Side-chain changes in a nanobody against a CdiI immunity protein domain

The target was a CdiI immunity protein domain-containing protein from Pseudomonadota: MPFTPDSFVRLLQYGAHPCESPYSHKQIAEWCDTFWCQYLEVDGPPEIDVILPILTDVETQWDLYLANTFTLEELRSKSFENELMPVEWFNDWLSQALKLRVQNVGPDA

The starting binder was a nanobody: QLQLVESGGGLVQAGGSMRLSCAASRNIGQTLIGWHRQAPGKQRELVAKILFVRTREADSVKGRFTISRDNTKNTVYLQMNSLKVEDTAVYYCAAAELRNGWTYWGQGTQVTVSS

Structure prediction before any mutation:
């Protein structure tokens, strides 16, 4: 997936429907983590600036979800490839991302 | 309630090094802590984060900045090496909460890199 707002929205849609998704929640969170790591190297377009807080929340909440769900021993020994966050979290992120894209396309200044 | 206090900022010449400290009012061993920075006229941005032993730094500072934790002192550090003028910013320590994001913030410490 290229690092674009459209790809982010598509990944959020996949996260909300994990049974039909080609991507795990772990893969989506890692994609978001890679995106913010690389984005800070260049000034990006405004459309990325507006979604970046939502995108970084996805990867942040993945880490926190694991830390609050599993013991320290489990965190050190398990891979979590099939672990899922609540799908309603993806619905919330998707709603936020779509709202900001509408505001960014249409707002006066 | 969690209180965070940054220290260690100041003036440094380009190519120099500096270590920032973030002292927490309680145990932060299982808390996601991040160093953010805000340059004049720019938005605040995350540059490094730590949870347990897992660390991540933004690619623009990777290899130059290192985040670490000393849980016996409830303190997180940001070691900054090979400093550049573009690293000039106010640096903030923050802690993230589940579902609420970056909720607890320190007062910030100024880092100024002169050429």
């Amino acid at each position: 997936m290229p690092f674009t707002p459209d790809s982010f929205v598509r990944l959020l849609q996949y996260g909300a429907h994990p049974c039909e998704s080609p991507y795990s929640h772990k893969q989506i969170a890692e994609w978001c983590d890679t995106f913010w790591c690389q984005y800070l190297e260049v000034d990006g377009p405004p459309e990325i600036d507006v979604i970046l807080p939502i995108l970084t929340d996805v990867e942040t909440q993945w880490d926190l979800y694991l830390a609050n769900t599993f013991t320290l021993e489990e965190l050190r020994s398990k891979s979590f490839e099939n672990e899922l966050m609540p799908v309603e979290w993806f619905n919330d992120w998707l709603s936020q991302a779509l709202k900001l894209r509408v505001q960014n396309v249409g707002p006066d200044a | 309630q969690l209180q965070l206090v940054e220290s260690g900022g100041g003036l440094v010449q380009a190519g120099g090094s500096m270590r920032l400290s973030c002292a927490a009012s309680r145990n932060i061993g299982q808390t996601l802590i991040g160093w953010h920075r805000q340059a004049p006229g720019k938005q605040r941005e995350l540059v490094a984060k730590i949870l347990f032993v897992r660390t991540r730094e933004a690619d623009s500072v990777k290899g130059r900045f290192t985040i670490s934790r000393d849980n016996t002192k409830n303190t997180v550090y940001l070691q900054m090496n090979s400093l550049k003028v573009e690293d000039t910013a106010v640096y903030y320590c923050a802690a993230a909460e589940l579902r609420n994001g970056w909720t607890y913030w320190g007062q910030g410490t100024q880092v100024t890199v002169s050429s």

The site was mostly helical. On the target, an acidic group of Asp33, Glu59 and Asp63 faced the binder's CDR2 loop, while Leu64, Tyr65, Asn68 and Trp89 faced CDR3. Below, residues belong to the binder unless assigned to the target, and numbering is sequential, not an antibody scheme. All structures and binding effects were computed, not measured. Each variant was compared with the parent sequence, meaning the best design up to that point.

1. The variant with phenylalanine 52 to histidine, arginine 54 to lysine and arginine 99 to asparagine was predicted to bind about as well as the parent sequence, which was retained. His52 gave up most of the phenylalanine's packing, but Lys54 preserved the salt bridge to target Asp63. Asn99 traded a salt bridge with target Asp92 for a possibly compensating hydrogen bond to target Trp89.

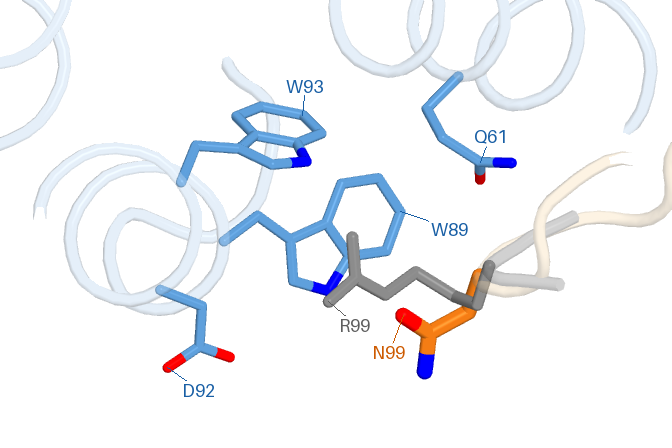
Arginine 99 to asparagine, with the old side chain gray, the new one orange, and target Gln61, Trp89 and Asp92 blue. Each close-up shows one of several predicted models, with close polar atoms joined by dashes; the text goes by what most predictions agree on, which may be fewer bonds.

2. For predicted binding, changing phenylalanine 52 to leucine, glutamate 57 to tyrosine and leucine 98 to glycine was detrimental. The variant could not be placed reliably on the target. Leu98 had rested against target Leu64, Tyr65, Asn68 and Trp89, so removing its side chain was a plausible cause.

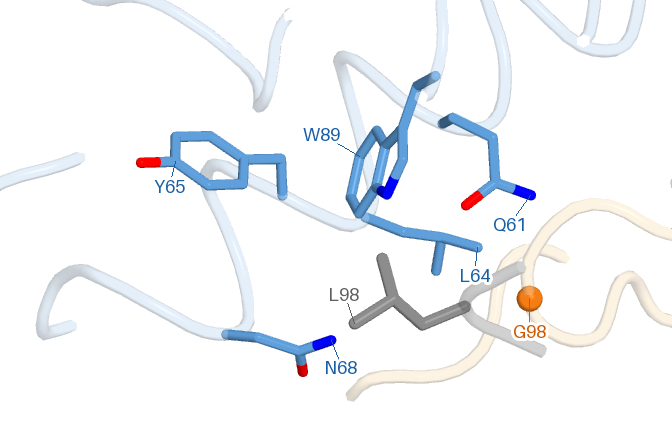
Leucine 98 to glycine, beside target Leu64, Tyr65 and Trp89.

3. The binder was modified through leucine 98 to serine, arginine 99 to tryptophan and glycine 101 to lysine, and its predicted affinity fell sharply. No dependable model of the complex emerged. A small, polar serine probably suited the largely hydrophobic patch poorly, and tryptophan could not reproduce the salt bridge to target Asp92.

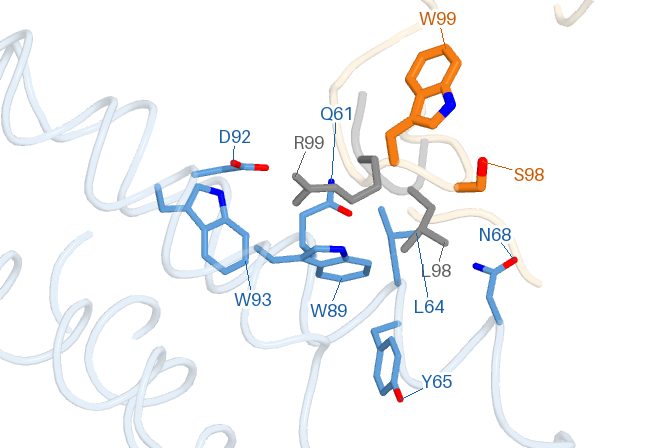
Leucine 98 to serine and arginine 99 to tryptophan, overlaid on the earlier pose near target Trp89 and Asp92.

4. Judged against the parent sequence, leucine 32 to alanine, valine 53 to leucine and glutamate 57 to tyrosine conferred improved predicted binding, and all were carried forward. Leu53 reached target Arg76, whereas valine had lacked a steady partner. Ala32 kept target Leu64 but released target Thr60, perhaps making room for the new hydrogen bond from Lys49 to that threonine. Position 57 remained peripheral, and Lys49 lost its salt bridge to target Asp33.

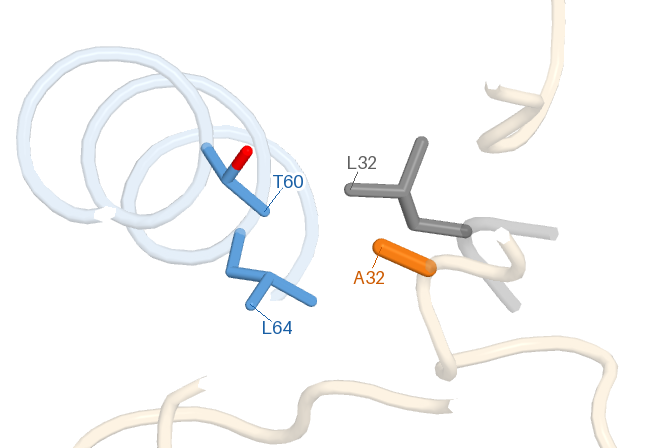
Leucine 32 to alanine, beside target Thr60 and Leu64.

5. As a result of leucine 51 to tyrosine, leucine 53 to asparagine and leucine 98 to valine, computed affinity decreased greatly. All three leucines had lain against the target. Their replacements were respectively bulkier, more polar and shorter, but the binding geometry was too uncertain to show which mattered.

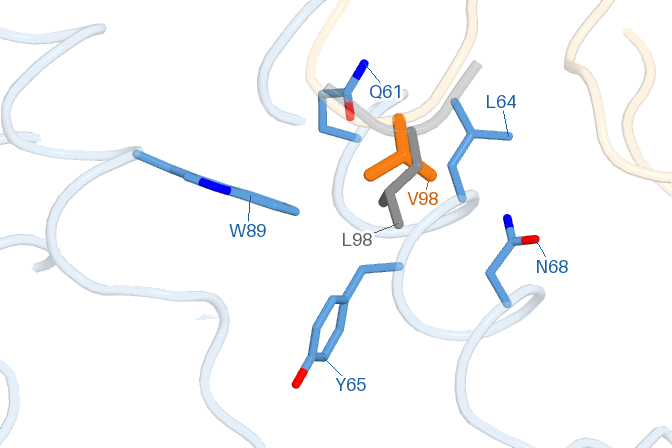
Leucine 98 to valine, beside target Leu64, Tyr65 and Trp89.

6. When glutamine 30 to leucine, phenylalanine 52 to leucine and tyrosine 57 to phenylalanine were introduced, predicted recognition of the target improved, giving a new parent sequence. Leu30 settled against target Ala67, which glutamine had only grazed. This nonpolar contact may have helped, although Leu52 also held that alanine while letting go of target Leu75. Phe57 stayed at the margin.

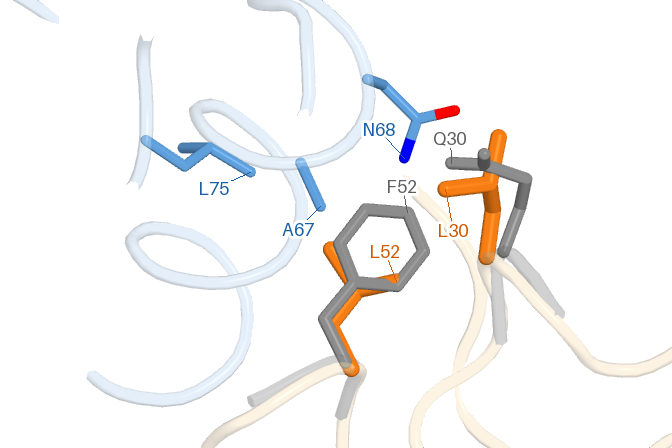
Glutamine 30 to leucine and phenylalanine 52 to leucine, near target Ala67, Asn68 and Leu75.

7. The variant with arginine 99 to threonine and tryptophan 102 to serine was predicted to bind far worse. Arg99 had leaned on target Trp89, and Trp102 on target Thr60. Shrinking both presumably removed that packing, though no trustworthy pose was available to confirm it.

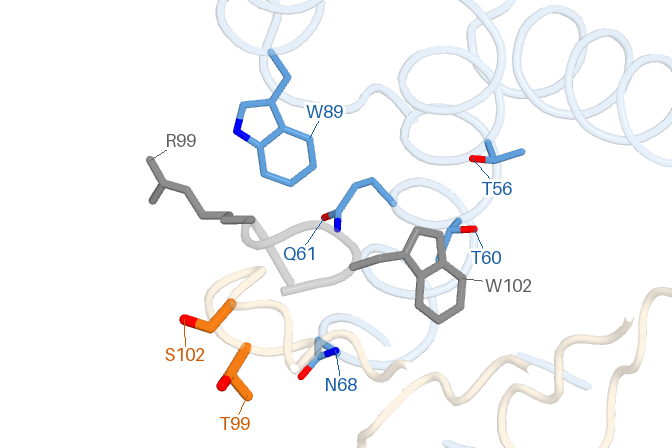
Arginine 99 to threonine and tryptophan 102 to serine, overlaid on the earlier pose near target Thr60 and Trp89.

8. For modelled binding, changing threonine 31 to aspartate, leucine 52 to alanine and phenylalanine 57 to tyrosine was detrimental. Positions 31 and 57 only skimmed the target before and after. Both Ala52 and Leu30 lost their hold on target Ala67, suggesting that this small hydrophobic spot was worth covering.

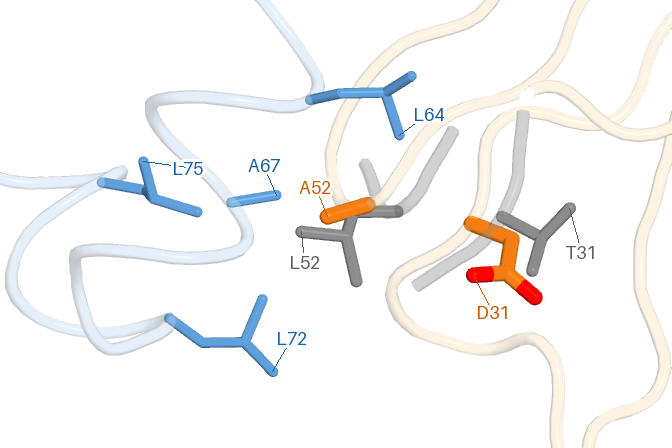
Leucine 52 to alanine and threonine 31 to aspartate, near target Leu64 and Ala67.

9. Through leucine 52 to valine and leucine 98 to tryptophan, the binder's predicted affinity fell steeply. Both positions kept their partners, so the contacts explained little. The large indole may have fitted poorly, and Leu30 again slipped from target Ala67, although Leu53 gained target Leu75.

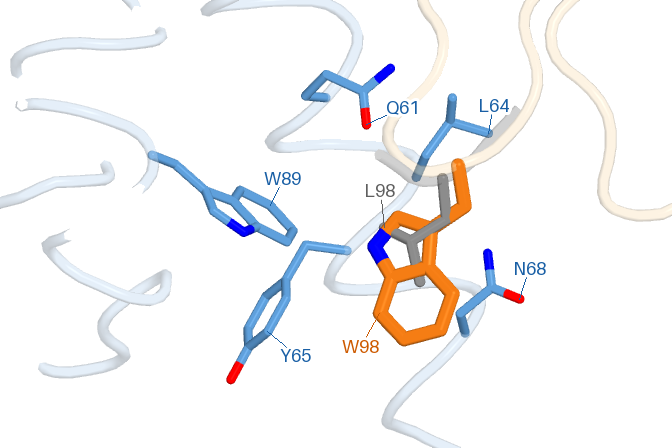
Leucine 98 to tryptophan, beside target Leu64, Tyr65 and Trp89.

10. Judged against the parent sequence, threonine 31 to aspartate, phenylalanine 57 to tyrosine and asparagine 100 to leucine conferred diminished predicted binding. Position 100 lost a backbone hydrogen bond to target Gln61, and Leu30 lost its packing against target Ala67. Either could have contributed.

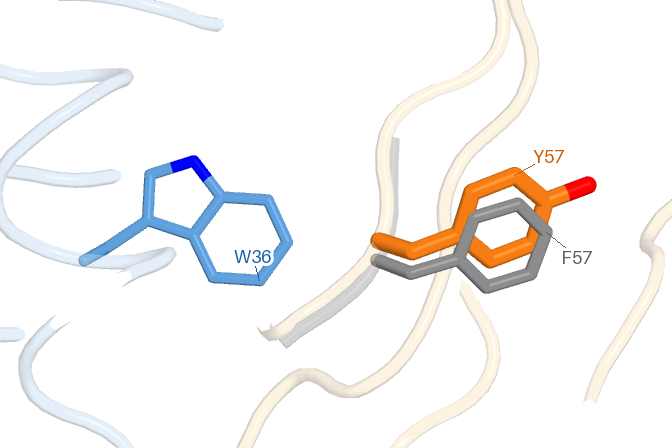
Phenylalanine 57 to tyrosine, beside target Trp36.

11. As a result of alanine 32 to leucine, leucine 98 to methionine and arginine 99 to phenylalanine, expected affinity decreased greatly. Met98 and Phe99 retained the old partners, though perhaps with a poorer fit. Leu32 regained target Thr60 while Lys49 exchanged its hydrogen bond there for a salt bridge to target Asp33, suggesting competition for the threonine.

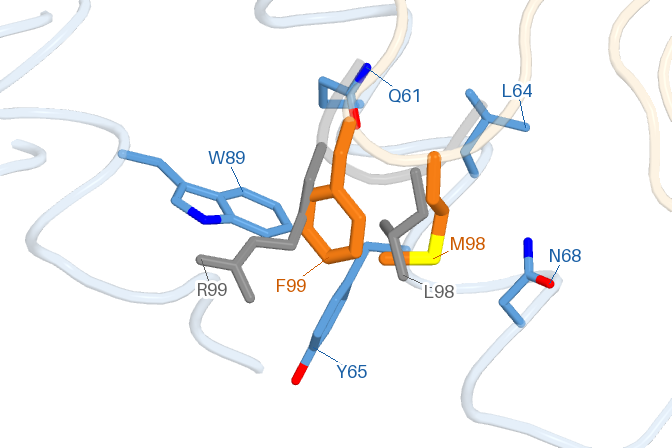
Leucine 98 to methionine and arginine 99 to phenylalanine, near target Gln61, Tyr65 and Trp89.

12. When glutamate 97 to tyrosine and leucine 98 to valine were introduced, predicted recognition deteriorated. Tyr97 maintained the backbone hydrogen bond to target Gln61. The shorter Val98 no longer reached target Tyr65, a likely cost despite Arg99 regaining its salt bridge to target Asp92.

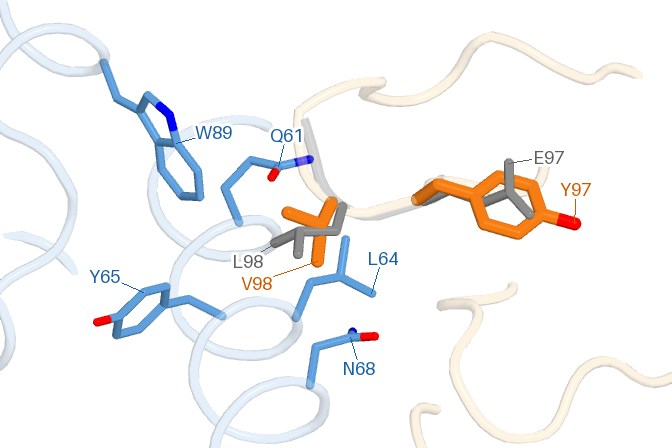
Glutamate 97 to tyrosine and leucine 98 to valine, near target Gln61 and Tyr65.

13. The variant with leucine 51 to threonine and leucine 52 to methionine was predicted to bind better and became the parent sequence. Thr51 gave up target Leu64 but hydrogen-bonded to target Asp63, as a hydroxyl beside a carboxylate readily can. Flexible Met52 extended to target Leu72, and Leu53 gained target Asp63 and Leu66. Together these apparently outweighed salt bridges lost by Lys49 and Arg54.

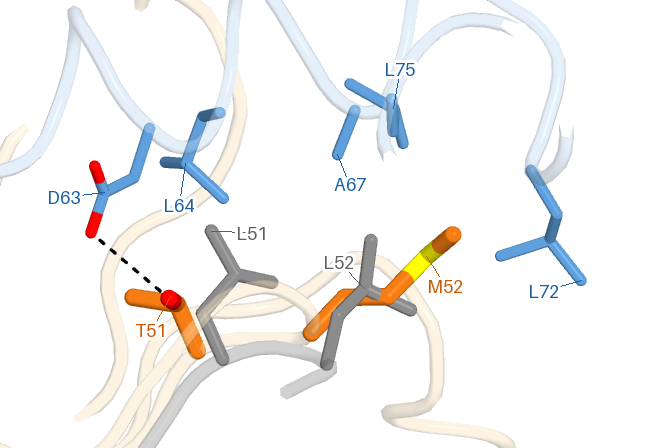
Leucine 51 to threonine and leucine 52 to methionine, near target Asp63, Ala67 and Leu72.

14. For predicted binding, changing leucine 30 to histidine, methionine 52 to asparagine and arginine 54 to histidine was strongly detrimental. Position 30 made only glancing contact either way, while Asn52 fell short of target Leu72. His54 reduced the salt bridge with target Asp63 to a hydrogen bond. Since lysine had been tolerated there, positive charge probably mattered.

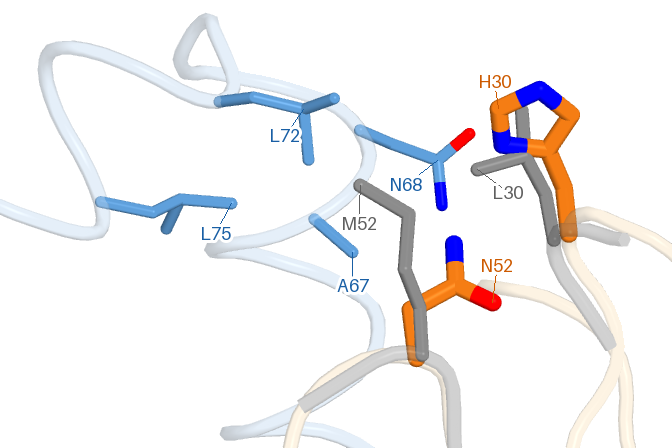
Leucine 30 to histidine and methionine 52 to asparagine, near target Ala67, Asn68 and Leu72.

15. The binder was modified through threonine 31 to aspartate and phenylalanine 57 to tyrosine, and its predicted affinity held steady. Both positions still just brushed the target, and neither change was kept. This pointed to Ala52 and Leu100 as the liabilities in variants 8 and 10, although their parent sequence had been different.

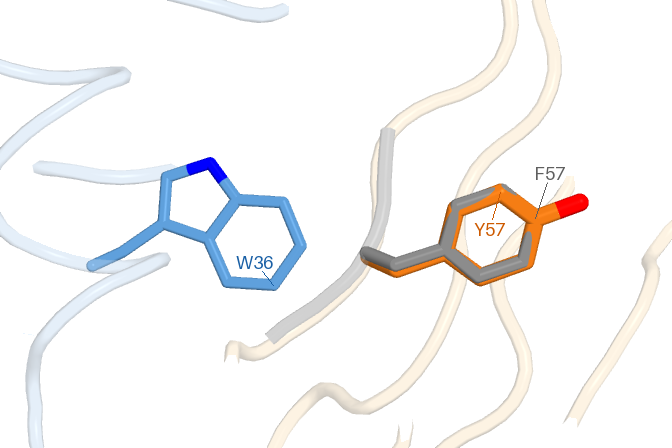
Phenylalanine 57 to tyrosine, next to target Trp36.

16. Judged against the parent sequence, leucine 30 to glutamine and asparagine 100 to isoleucine conferred improved predicted binding, and both were adopted. Neither position engaged the target much before or after, although Leu53 gained target Ala67, so the cause was unclear. Unlike in variant 10, Asn100 had no backbone hydrogen bond left to lose.

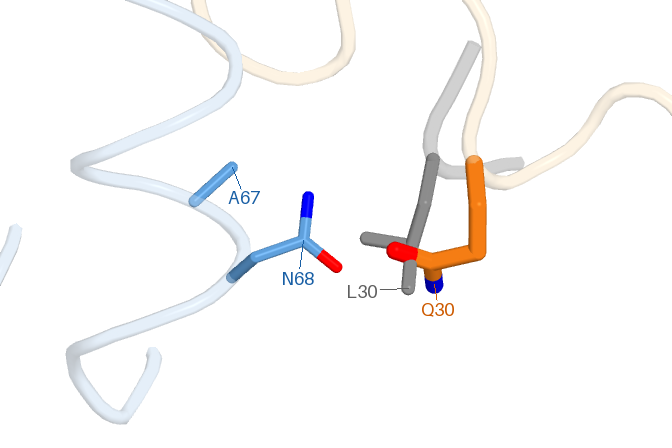
Leucine 30 to glutamine, beside target Ala67 and Asn68.

17. As a result of alanine 32 to leucine, leucine 53 to phenylalanine and arginine 99 to aspartate, computed affinity decreased sharply. With Leu32 back, Lys49 again lost its hydrogen bond to target Thr60, and Phe53 missed target Leu66. Asp99 made the same contacts as the tolerated asparagine, but its negative charge may have been repelled by target Asp92, formerly the arginine's partner.

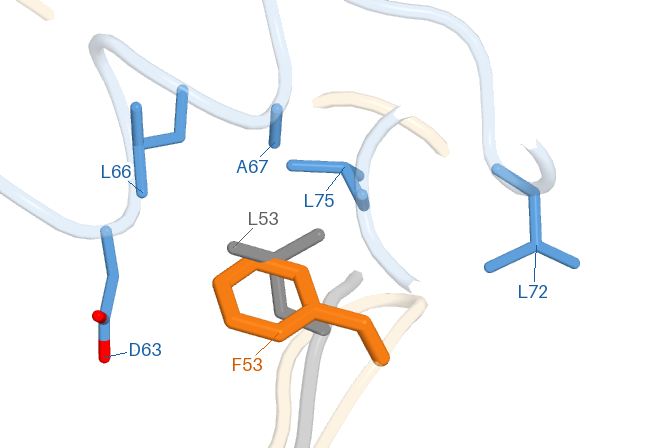
Leucine 53 to phenylalanine, near target Asp63, Leu66, Ala67 and Leu75.

Variant 16 was the best design overall, with far better predicted binding than the start: QLQLVESGGGLVQAGGSMRLSCAASRNIGQTAIGWHRQAPGKQRELVAKITMLRTRFADSVKGRFTISRDNTKNTVYLQMNSLKVEDTAVYYCAAAELRIGWTYWGQGTQVTVSS

Its net changes were leucine 32 to alanine, leucine 51 to threonine, phenylalanine 52 to methionine, valine 53 to leucine, glutamate 57 to phenylalanine and asparagine 100 to isoleucine.

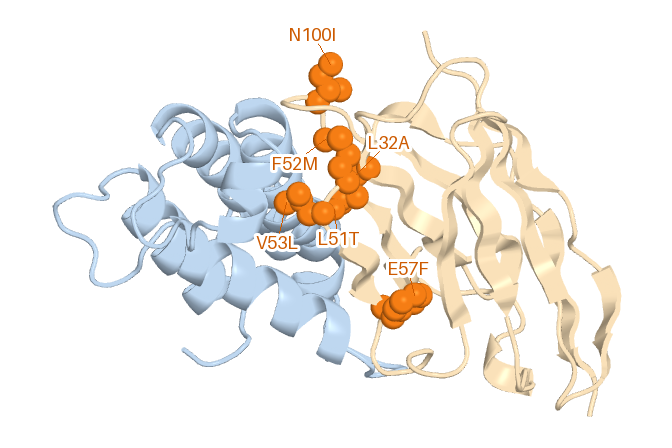
The final complex, with the target pale blue, the binder pale orange and side chains that differ from the start as orange spheres.

Because changes always came in groups, the preferences of single positions remained inferences. In CDR3, the predictions favored leucine at 98 against target Leu64, Tyr65, Asn68 and Trp89, as every variant replacing it fared worse. They favored arginine at 99 beside target Trp89 and Asp92, with asparagine tolerated, and probably a large ring at 102 over target Thr60.

In CDR2, the predictions favored positive side chains at 49, 54 and 56 facing target Glu59, Asp63 and Asp33, plus a small hydrogen-bonding residue at 51. Nonpolar methionine and leucine at 52 and 53 suited the surface around target Ala67. In CDR1, a small residue at 32 appeared to leave target Thr60 open to Lys49, while positions 31 and 57 seemed more permissive. The changes to avoid for predicted binding were added bulk at 32, loss of charge at 54, an aromatic or acidic residue at 99, and any of the tested replacements for Leu98.